The target is a bacterial YCII-related domain-containing protein.

Target sequence: MENRTKSKFLVIYQDLNYDIPFTPELSDELTKKHVEHCRDLDSRGILFLCGPVMGEEKGMFILSAESLEEAEDCVNRDPFIINKCYKSYVINEIEEANAGNNYLLEKYLSGE

Starting nanobody, numbered sequentially along the chain: QVQLAESGGGLVQPGGSLRLSCSASGGINFILAMGWYRQAPGKQRELVASIRLYKSSTTNYADSVKGRFTISRDNVEKRVYLEMNNLKPEDTAVYYCNAVTLLGNYWGQGTQVTVSS

In silico complex, binder last:
Amino acid sequence: MENRTKSKFLVIYQDLNYDIPFTPELSDELTKKHVEHCRDLDSRGILFLCGPVMGEEKGMFILSAESLEEAEDCVNRDPFIINKCYKSYVINEIEEANAGNNYLLEKYLSGE
Amino acid sequence: QVQLAESGGGLVQPGGSLRLSCSASGGINFILAMGWYRQAPGKQRELVASIRLYKSSTTNYADSVKGRFTISRDNVEKRVYLEMNNLKPEDTAVYYCNAVTLLGNYWGQGTQVTVSS
């Protein structure tokens, strides 16, 4: 049996690019393409959660992927990244803490 | 999301002046640009003036209003103004405020400007 271990990756889009001459038409076009990208990731089981970071000029994704490379490939195909709407992003693997693993308590107590 | 409220329209004689105001409220993401569009009966909506809201306040004007209209902003309150001077009958239209964000753009309900003797 192949072990299809997936990890969670937190992605933060940052450095919003004010040099792009946004118009209502361009905003509508990029928003539609971005949502299509999100729908594609969701259909492939990769999208866990996404949204704008309220109060900051940032966007956020939590991706469920088999590797950092897969997660980076997904991010690099986002129309917002392709069109440099954000000039950079940060991506870090995270470990999910939830009720099913008692918020990682046993792991913390064992020193792992 | 962003909600826009326009004010300042009205009836004015040719050569007169008006000042439009637009404020943004609601669940505000960062607004990249704001502007004014207008639509006269039987015509398509057209850009009047726009202003970018970060670092430098780059402005853009329709040729038909250059030298007569001035767009400006209040950075603290997410508000823009349109100073309209030397108004002409051709300026008669509904004026709409617009705010552009990365995740969509937003329009006000419009304010009527009527230039008539």

All structures and binding outcomes here come from computer prediction, not measurement.

## Mutant 1: position 105

Problem: Asn105, in the binder's CDR3, packs on target Pro24 and hydrogen-bonds to its backbone and to Asp28. What does p.Asn105Ser do?

Solution: Predicted binding is stronger, and this mutant becomes the baseline. Serine gives up the bond to Pro24 but keeps the packing, and now bonds to Asp28 through both side chain and backbone. The shorter side chain probably lets the loop settle against this target helix.

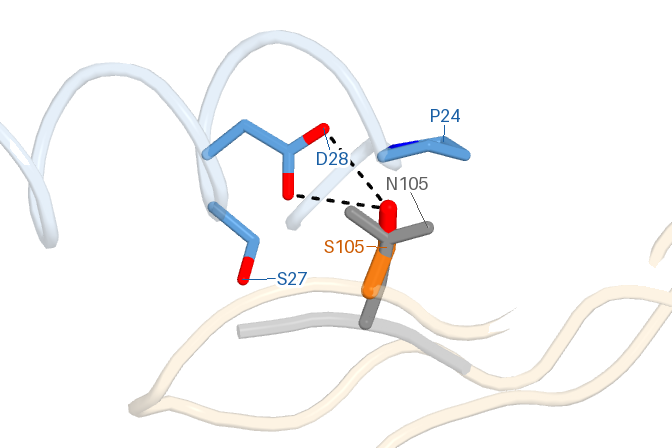
Substitution p.Asn105Ser by target Pro24, Ser27 and Asp28, with the old side chain gray, the new one orange and target residues blue. Here and below, any dashes link polar atoms that lie close in one sampled model; a bond that most other predictions lack is treated as absent in the text.

## Mutant 2: position 104

Problem: Next door, the backbone of binder Gly104 hydrogen-bonds to target Ser27 and Thr31. How does p.Gly104Tyr fare?

Solution: It is a poorer predicted binder than the baseline. The model cannot place it reliably, so its contacts are unknown. A backbone lying so close to a helix may leave no room for a ring.

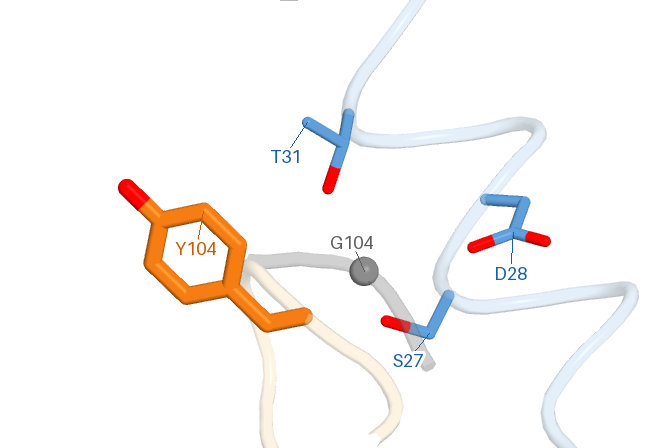
Substitution p.Gly104Tyr near target Ser27, Asp28 and Thr31.

## Mutant 3: position 104

Problem: What about p.Gly104Glu, at the same binder glycine that bonds to target Ser27 and Thr31?

Solution: Predicted binding is far weaker, again with no trustworthy pose. Crowding could explain both results here, and glutamate may also be repelled by target Asp28. Gly104 stays.

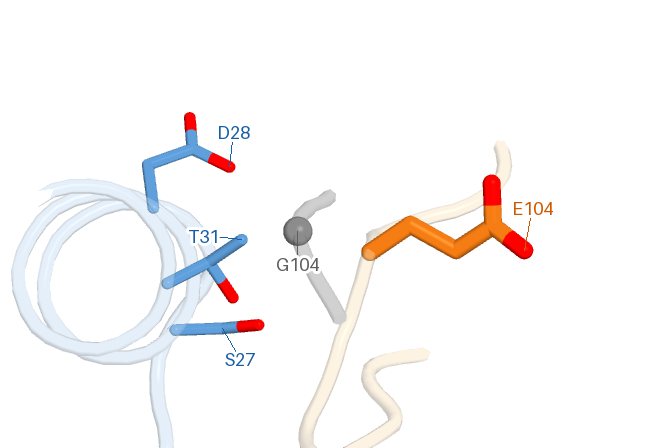
Substitution p.Gly104Glu near target Ser27, Asp28 and Thr31.

## Mutant 4: position 101

Problem: Thr101, in the binder's CDR3, makes a backbone hydrogen bond to target Ser27. What follows from p.Thr101Ala?

Solution: The prediction is about level, so the baseline stands. Alanine makes the same bond, which needs no side-chain atoms. The threonine hydroxyl therefore seems dispensable.

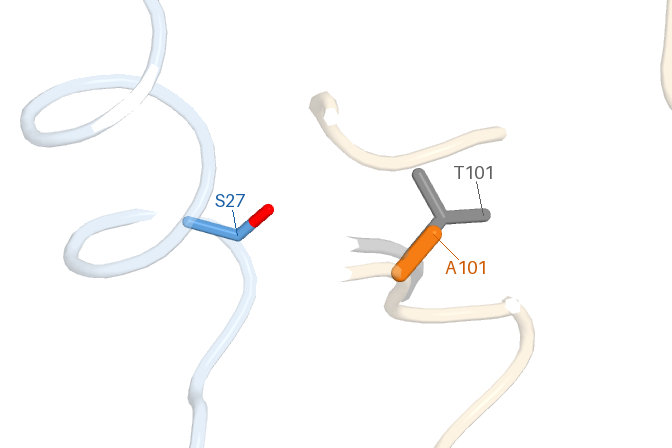
Substitution p.Thr101Ala beside target Ser27.

## Mutant 5: position 30

Problem: In the baseline, CDR1 residue Phe30 packs on target Leu16, Tyr18 and Glu57. What does the hydroxyl added by p.Phe30Tyr bring?

Solution: Predicted binding hardly changes, and phenylalanine is retained. Tyrosine packs on target Pro52 and Glu57 and hydrogen-bonds to the backbone of Val53 and Glu56. These gains may simply offset its departure from Leu16 and Tyr18.

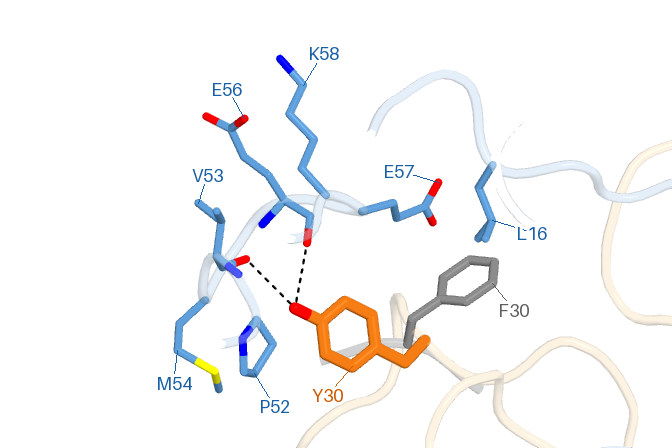
Substitution p.Phe30Tyr among target Leu16, Pro52, Val53, Glu56 and Glu57.

## Mutant 6: position 100

Problem: Binder Val100, in CDR3, rests on target Phe22, Thr23 and Pro24. How does the slightly larger side chain of p.Val100Ile compare?

Solution: The two are about even in the prediction, and the baseline is kept. Isoleucine touches the same residues, while binder Asn98 loses contact with Pro24. Extra bulk apparently finds nothing more to fill.

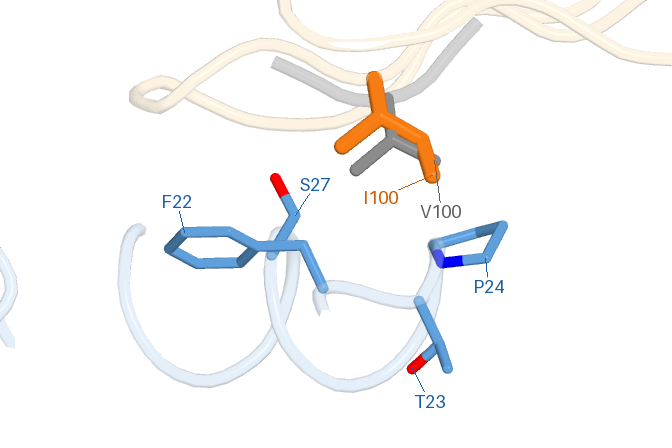
Substitution p.Val100Ile beside target Phe22, Thr23 and Pro24.

## Mutant 7: position 103

Problem: Leu103, in the binder's CDR3, lies against target Pro52 and Phe80. What is the effect of p.Leu103Tyr?

Solution: The mutant comes out ahead in the prediction and is the new baseline. Tyrosine keeps the packing and adds a hydrogen bond to target Tyr86, while binder Phe30 gains contact with Pro52 and Lys58. A ring tipped with a hydroxyl seems well matched to a hydrophobic site with a polar partner at its edge.

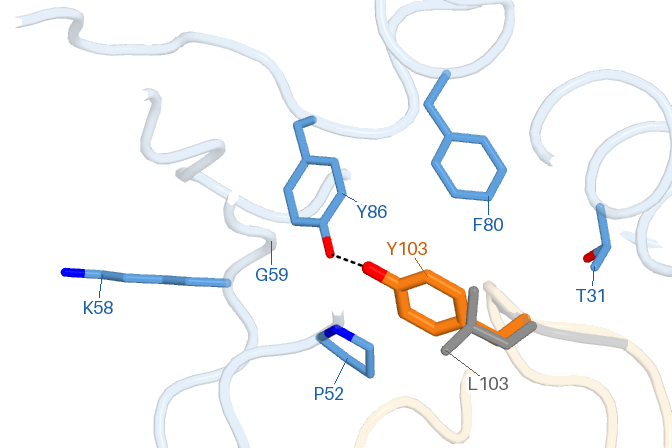
Substitution p.Leu103Tyr among target Pro52, Phe80 and Tyr86.

## Mutant 8: position 53

Problem: Leu53, in the binder's CDR2, has no lasting contact with the target. Does p.Leu53Met matter?

Solution: Predicted binding is essentially unchanged, and the baseline holds. Methionine finds no steady partner either, so the target probably has little opportunity to tell them apart.

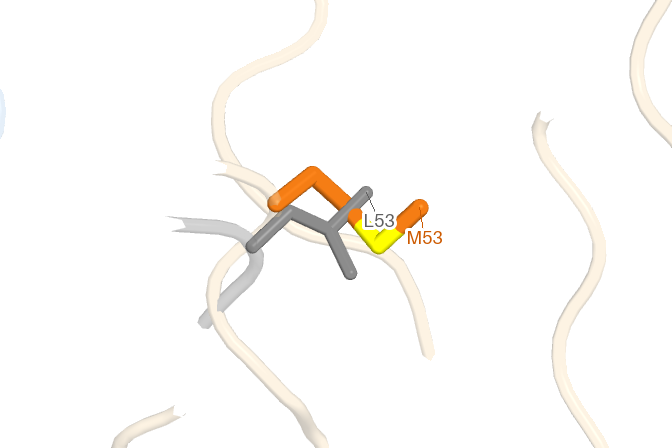
Substitution p.Leu53Met, with no target residue near enough to be drawn.

## Mutant 9: position 52

Problem: Binder Arg52, also in CDR2, hydrogen-bonds to the backbone of target Asp19. What happens with p.Arg52Gln?

Solution: The prediction is much the same, and arginine stays for now. Glutamine only grazes target Tyr18, Ile20, Pro21 and Phe22. Since losing the bond costs so little, it is probably not a major anchor.

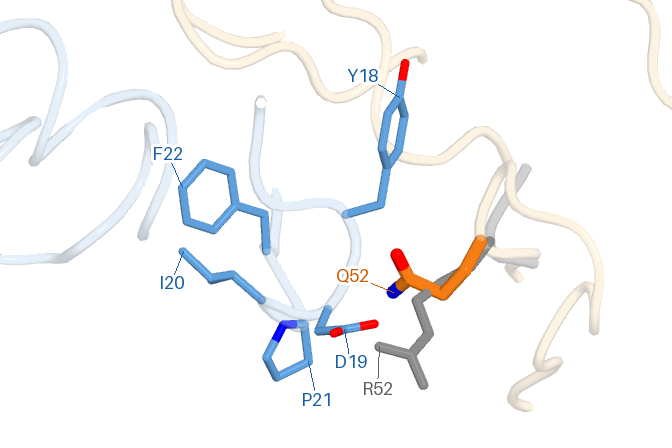
Substitution p.Arg52Gln along the target loop from Tyr18 to Phe22.

## Mutant 10: position 103

Problem: Binder Tyr103 packs on target Pro52 and Phe80 and bonds to Tyr86. How does p.Tyr103Asp perform?

Solution: It falls behind the baseline in the prediction and is dropped. Aspartate loses those contacts and merely brushes target Thr31. A short, charged side chain is likely a poor substitute on a surface that accepts leucine and favors tyrosine.

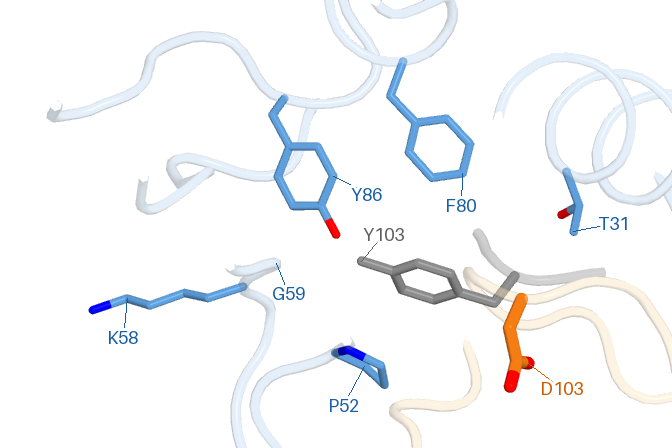
Substitution p.Tyr103Asp near target Thr31, Pro52, Phe80 and Tyr86.

## Mutant 11: positions 53 and 100

Problem: Binder Leu53 has no steady target partner, while Val100 packs on target Phe22, Thr23 and Pro24. What comes of p.Leu53Ile/p.Val100Ala?

Solution: This is a better predicted binder, and both substitutions enter the baseline. Ile53 still lacks a steady contact, and Ala100 keeps Phe22 and Thr23 but releases Pro24. Binder Ala33 now reaches Phe22, and the Ser105 backbone bonds to target Ser27. A smaller residue at 100 may allow a closer approach, but neither substitution is tested alone, so the credit cannot be divided.

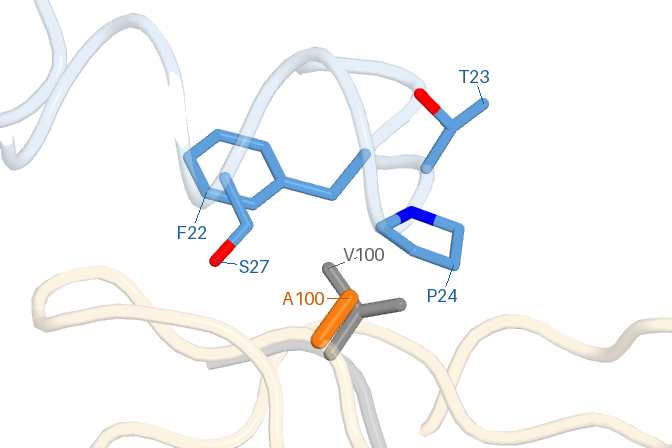
Substitution p.Val100Ala beside target Phe22, Thr23 and Pro24.

## Mutant 12: position 33

Problem: Ala33, in the binder's CDR1, now touches target Phe22. What does the longer, polar side chain of p.Ala33Gln do?

Solution: Predicted binding is weaker, so alanine remains. Glutamine packs on Phe22 and even bonds to its backbone, but binder Ala100 loses target Thr23. The larger residue may prop the surfaces apart, costing more than the new bond returns.

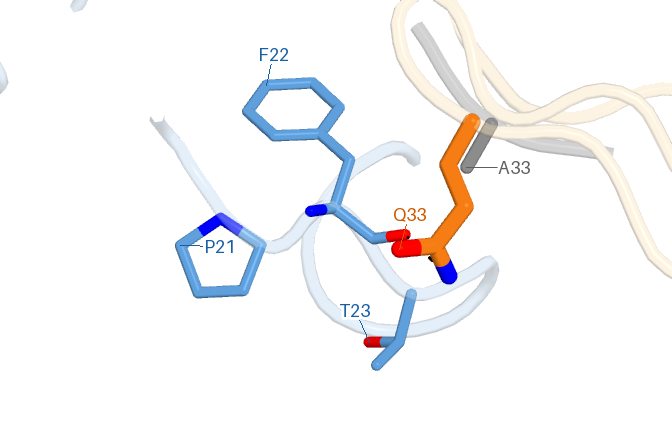
Substitution p.Ala33Gln beside target Pro21, Phe22 and Thr23.

## Mutant 13: position 30

Problem: Binder Phe30 currently lies on target Pro52, Glu57 and Lys58. How does p.Phe30Leu compare?

Solution: It is a poorer predicted binder and is set aside. Leucine keeps only Glu57. Elsewhere, binder Tyr103 loses its bond to target Tyr86, and binder Ala33 and Ala100 lose Phe22 and Thr23, respectively. Since tyrosine is tolerated at 30, an aromatic ring probably helps seat the wider interface.

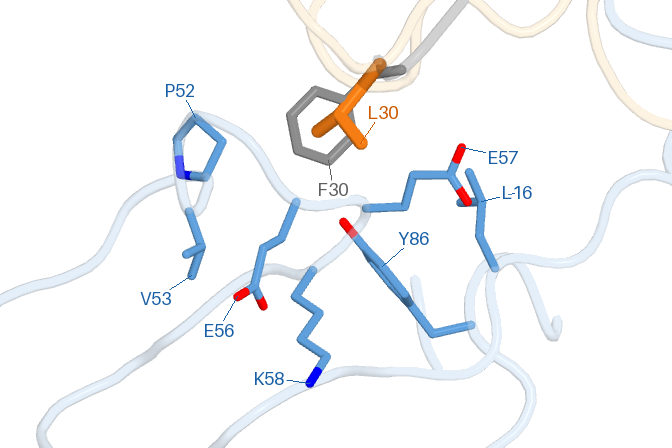
Substitution p.Phe30Leu near target Pro52, Glu57, Lys58 and Tyr86.

## Mutant 14: position 52

Problem: In the present baseline, binder Arg52 bonds to the backbone of target Asp19 and packs on Pro21. What does p.Arg52Gln do in this setting?

Solution: This time predicted binding is stronger, and glutamine is carried forward. It keeps Pro21 and hydrogen-bonds to the backbone of target Phe22, while binder Asn29 picks up target Gly55. The substitution was neutral before p.Leu53Ile/p.Val100Ala, so that pair may have brought the loop within glutamine's shorter reach. A substitution's value can depend on its neighbors.

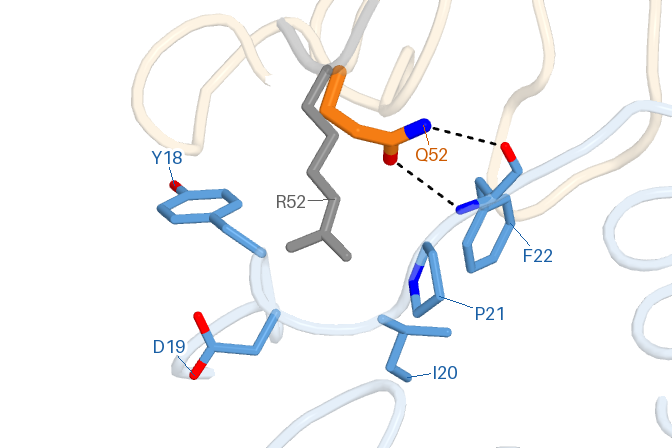
Substitution p.Arg52Gln near target Asp19, Pro21 and Phe22.

## Mutant 15: position 54

Problem: Tyr54, in the binder's CDR2, packs on target Tyr18 and hydrogen-bonds to Glu57. What results from p.Tyr54Lys?

Solution: The mutant comes out ahead in the prediction and takes over as baseline. Lysine keeps the packing but loses the bond, so contacts alone do not explain the gain. Its positive charge may suit the acidic surroundings of Glu57, although no salt bridge appears.

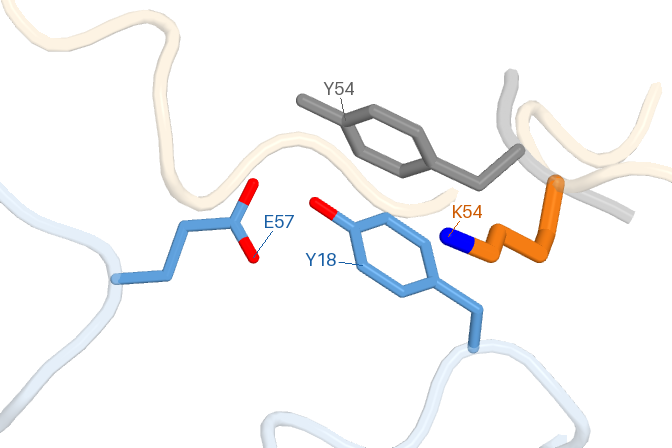
Substitution p.Tyr54Lys beside target Tyr18 and Glu57.

## Mutant 16: position 32

Problem: Binder Leu32, in CDR1, nestles against target Leu16, Tyr18 and Phe22. What is the effect of p.Leu32Gly?

Solution: Predicted binding is weaker, and leucine is kept. Glycine scarcely reaches Phe22, and binder Phe30 slips off target Pro52 and Lys58. Binder Asn29 gains backbone partners in target Val53 and Glu56, but these apparently cannot make up for an emptied hydrophobic patch and a more flexible loop.

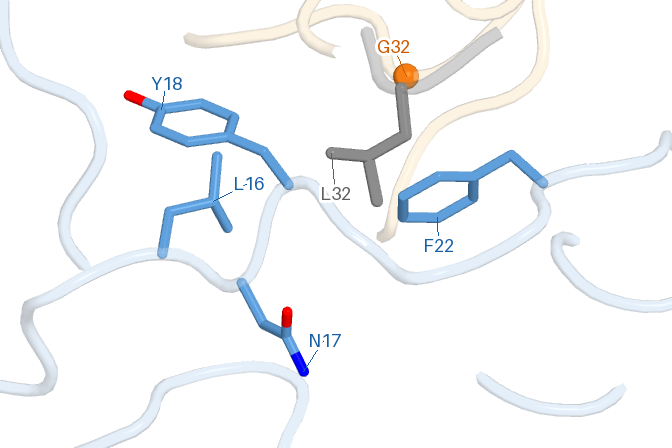
Substitution p.Leu32Gly near target Leu16, Tyr18 and Phe22.

## Mutant 17: positions 52 and 103

Problem: Binder Gln52 packs on target Pro21 and bonds to the Phe22 backbone, while binder Tyr103 packs on target Pro52 and Phe80 and bonds to Tyr86. How does p.Gln52Arg/p.Tyr103Phe fare?

Solution: It lands far behind in the prediction, and neither substitution is kept. Arginine returns to the Asp19 backbone, and phenylalanine packs as before but cannot bond to Tyr86. Mutant 14 suggests that arginine accounts for some of the loss. The missing hydroxyl may add to it, but is not tested separately.

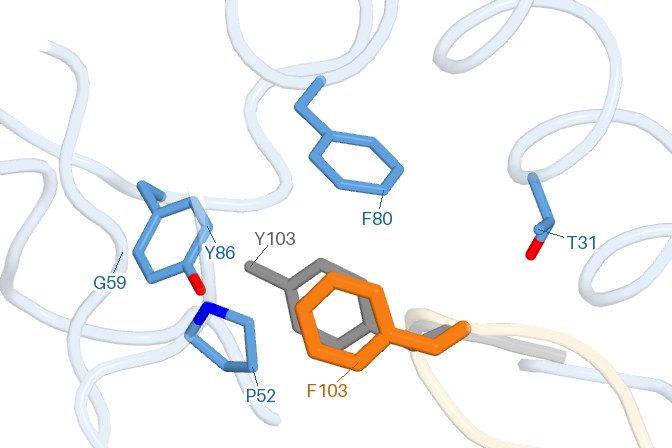
Substitution p.Tyr103Phe among target Pro52, Phe80 and Tyr86.

## Mutant 18: position 101

Problem: Binder Thr101 still bonds through its backbone to target Ser27. What does p.Thr101Asn do?

Solution: Predicted binding is far weaker, so threonine stays. The bond survives, yet binder Phe30 leaves target Pro52 and Lys58 for Leu16, and binder Ala100 loses Phe22. As alanine was tolerated earlier, the longer amide may distort CDR3, though the local contacts do not explain so large a drop.

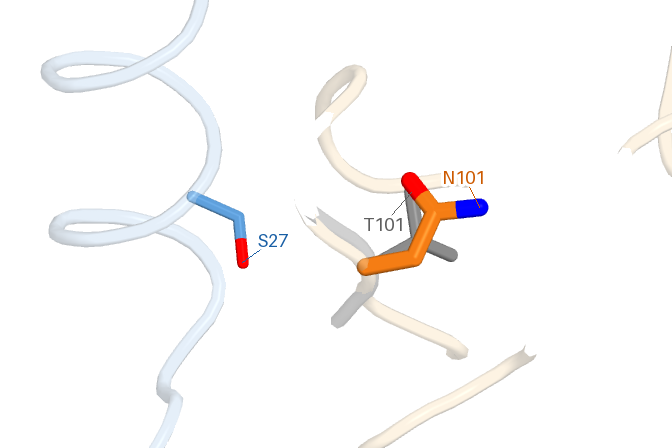
Substitution p.Thr101Asn beside target Ser27.

## What the target wants

The best design overall is mutant 15, which carries p.Arg52Gln/p.Leu53Ile/p.Tyr54Lys/p.Val100Ala/p.Leu103Tyr/p.Asn105Ser. It is a far better predicted binder than the starting nanobody, and its interface is modelled with confidence.

Final sequence: QVQLAESGGGLVQPGGSLRLSCSASGGINFILAMGWYRQAPGKQRELVASIQIKKSSTTNYADSVKGRFTISRDNVEKRVYLEMNNLKPEDTAVYYCNAATLYGSYWGQGTQVTVSS

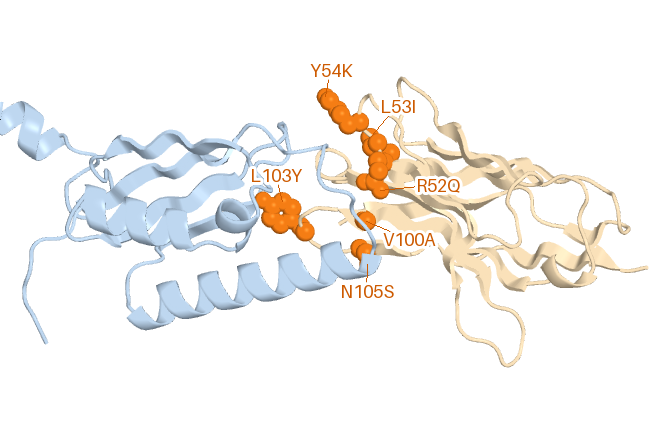
The whole final complex, with the target pale blue, the binder pale orange and side chains that differ from the start as orange spheres.

The predictions favor a CDR3 that lies close along the target helix bearing Ser27, Asp28 and Thr31, held largely by backbone hydrogen bonds. That means glycine at binder position 104, serine at 105 and a compact residue at 101. Beside these, binder Leu102 packs on target Phe80, Cys85 and Tyr86, and tyrosine at 103 combines hydrophobic packing with a bond to Tyr86.

Around the target loop from Leu16 to Thr23, they favor hydrophobic bulk at binder position 32, alanine at 33 and glutamine at 52, the last in company with Ile53 and Ala100. Lysine is preferred to tyrosine at 54, and an aromatic ring at 30 covers target Pro52, Glu57 and Lys58. Binder Tyr37, Asn98 and Trp107 pack on target Pro24, though none is varied.

The predictions argue against bulky or acidic residues at binder position 104, aspartate at 103, asparagine at 101, glutamine at 33, and trimming the side chains at 30 or 32. Across these mutants, an added hydrogen bond seems to pay only when the surrounding packing is preserved.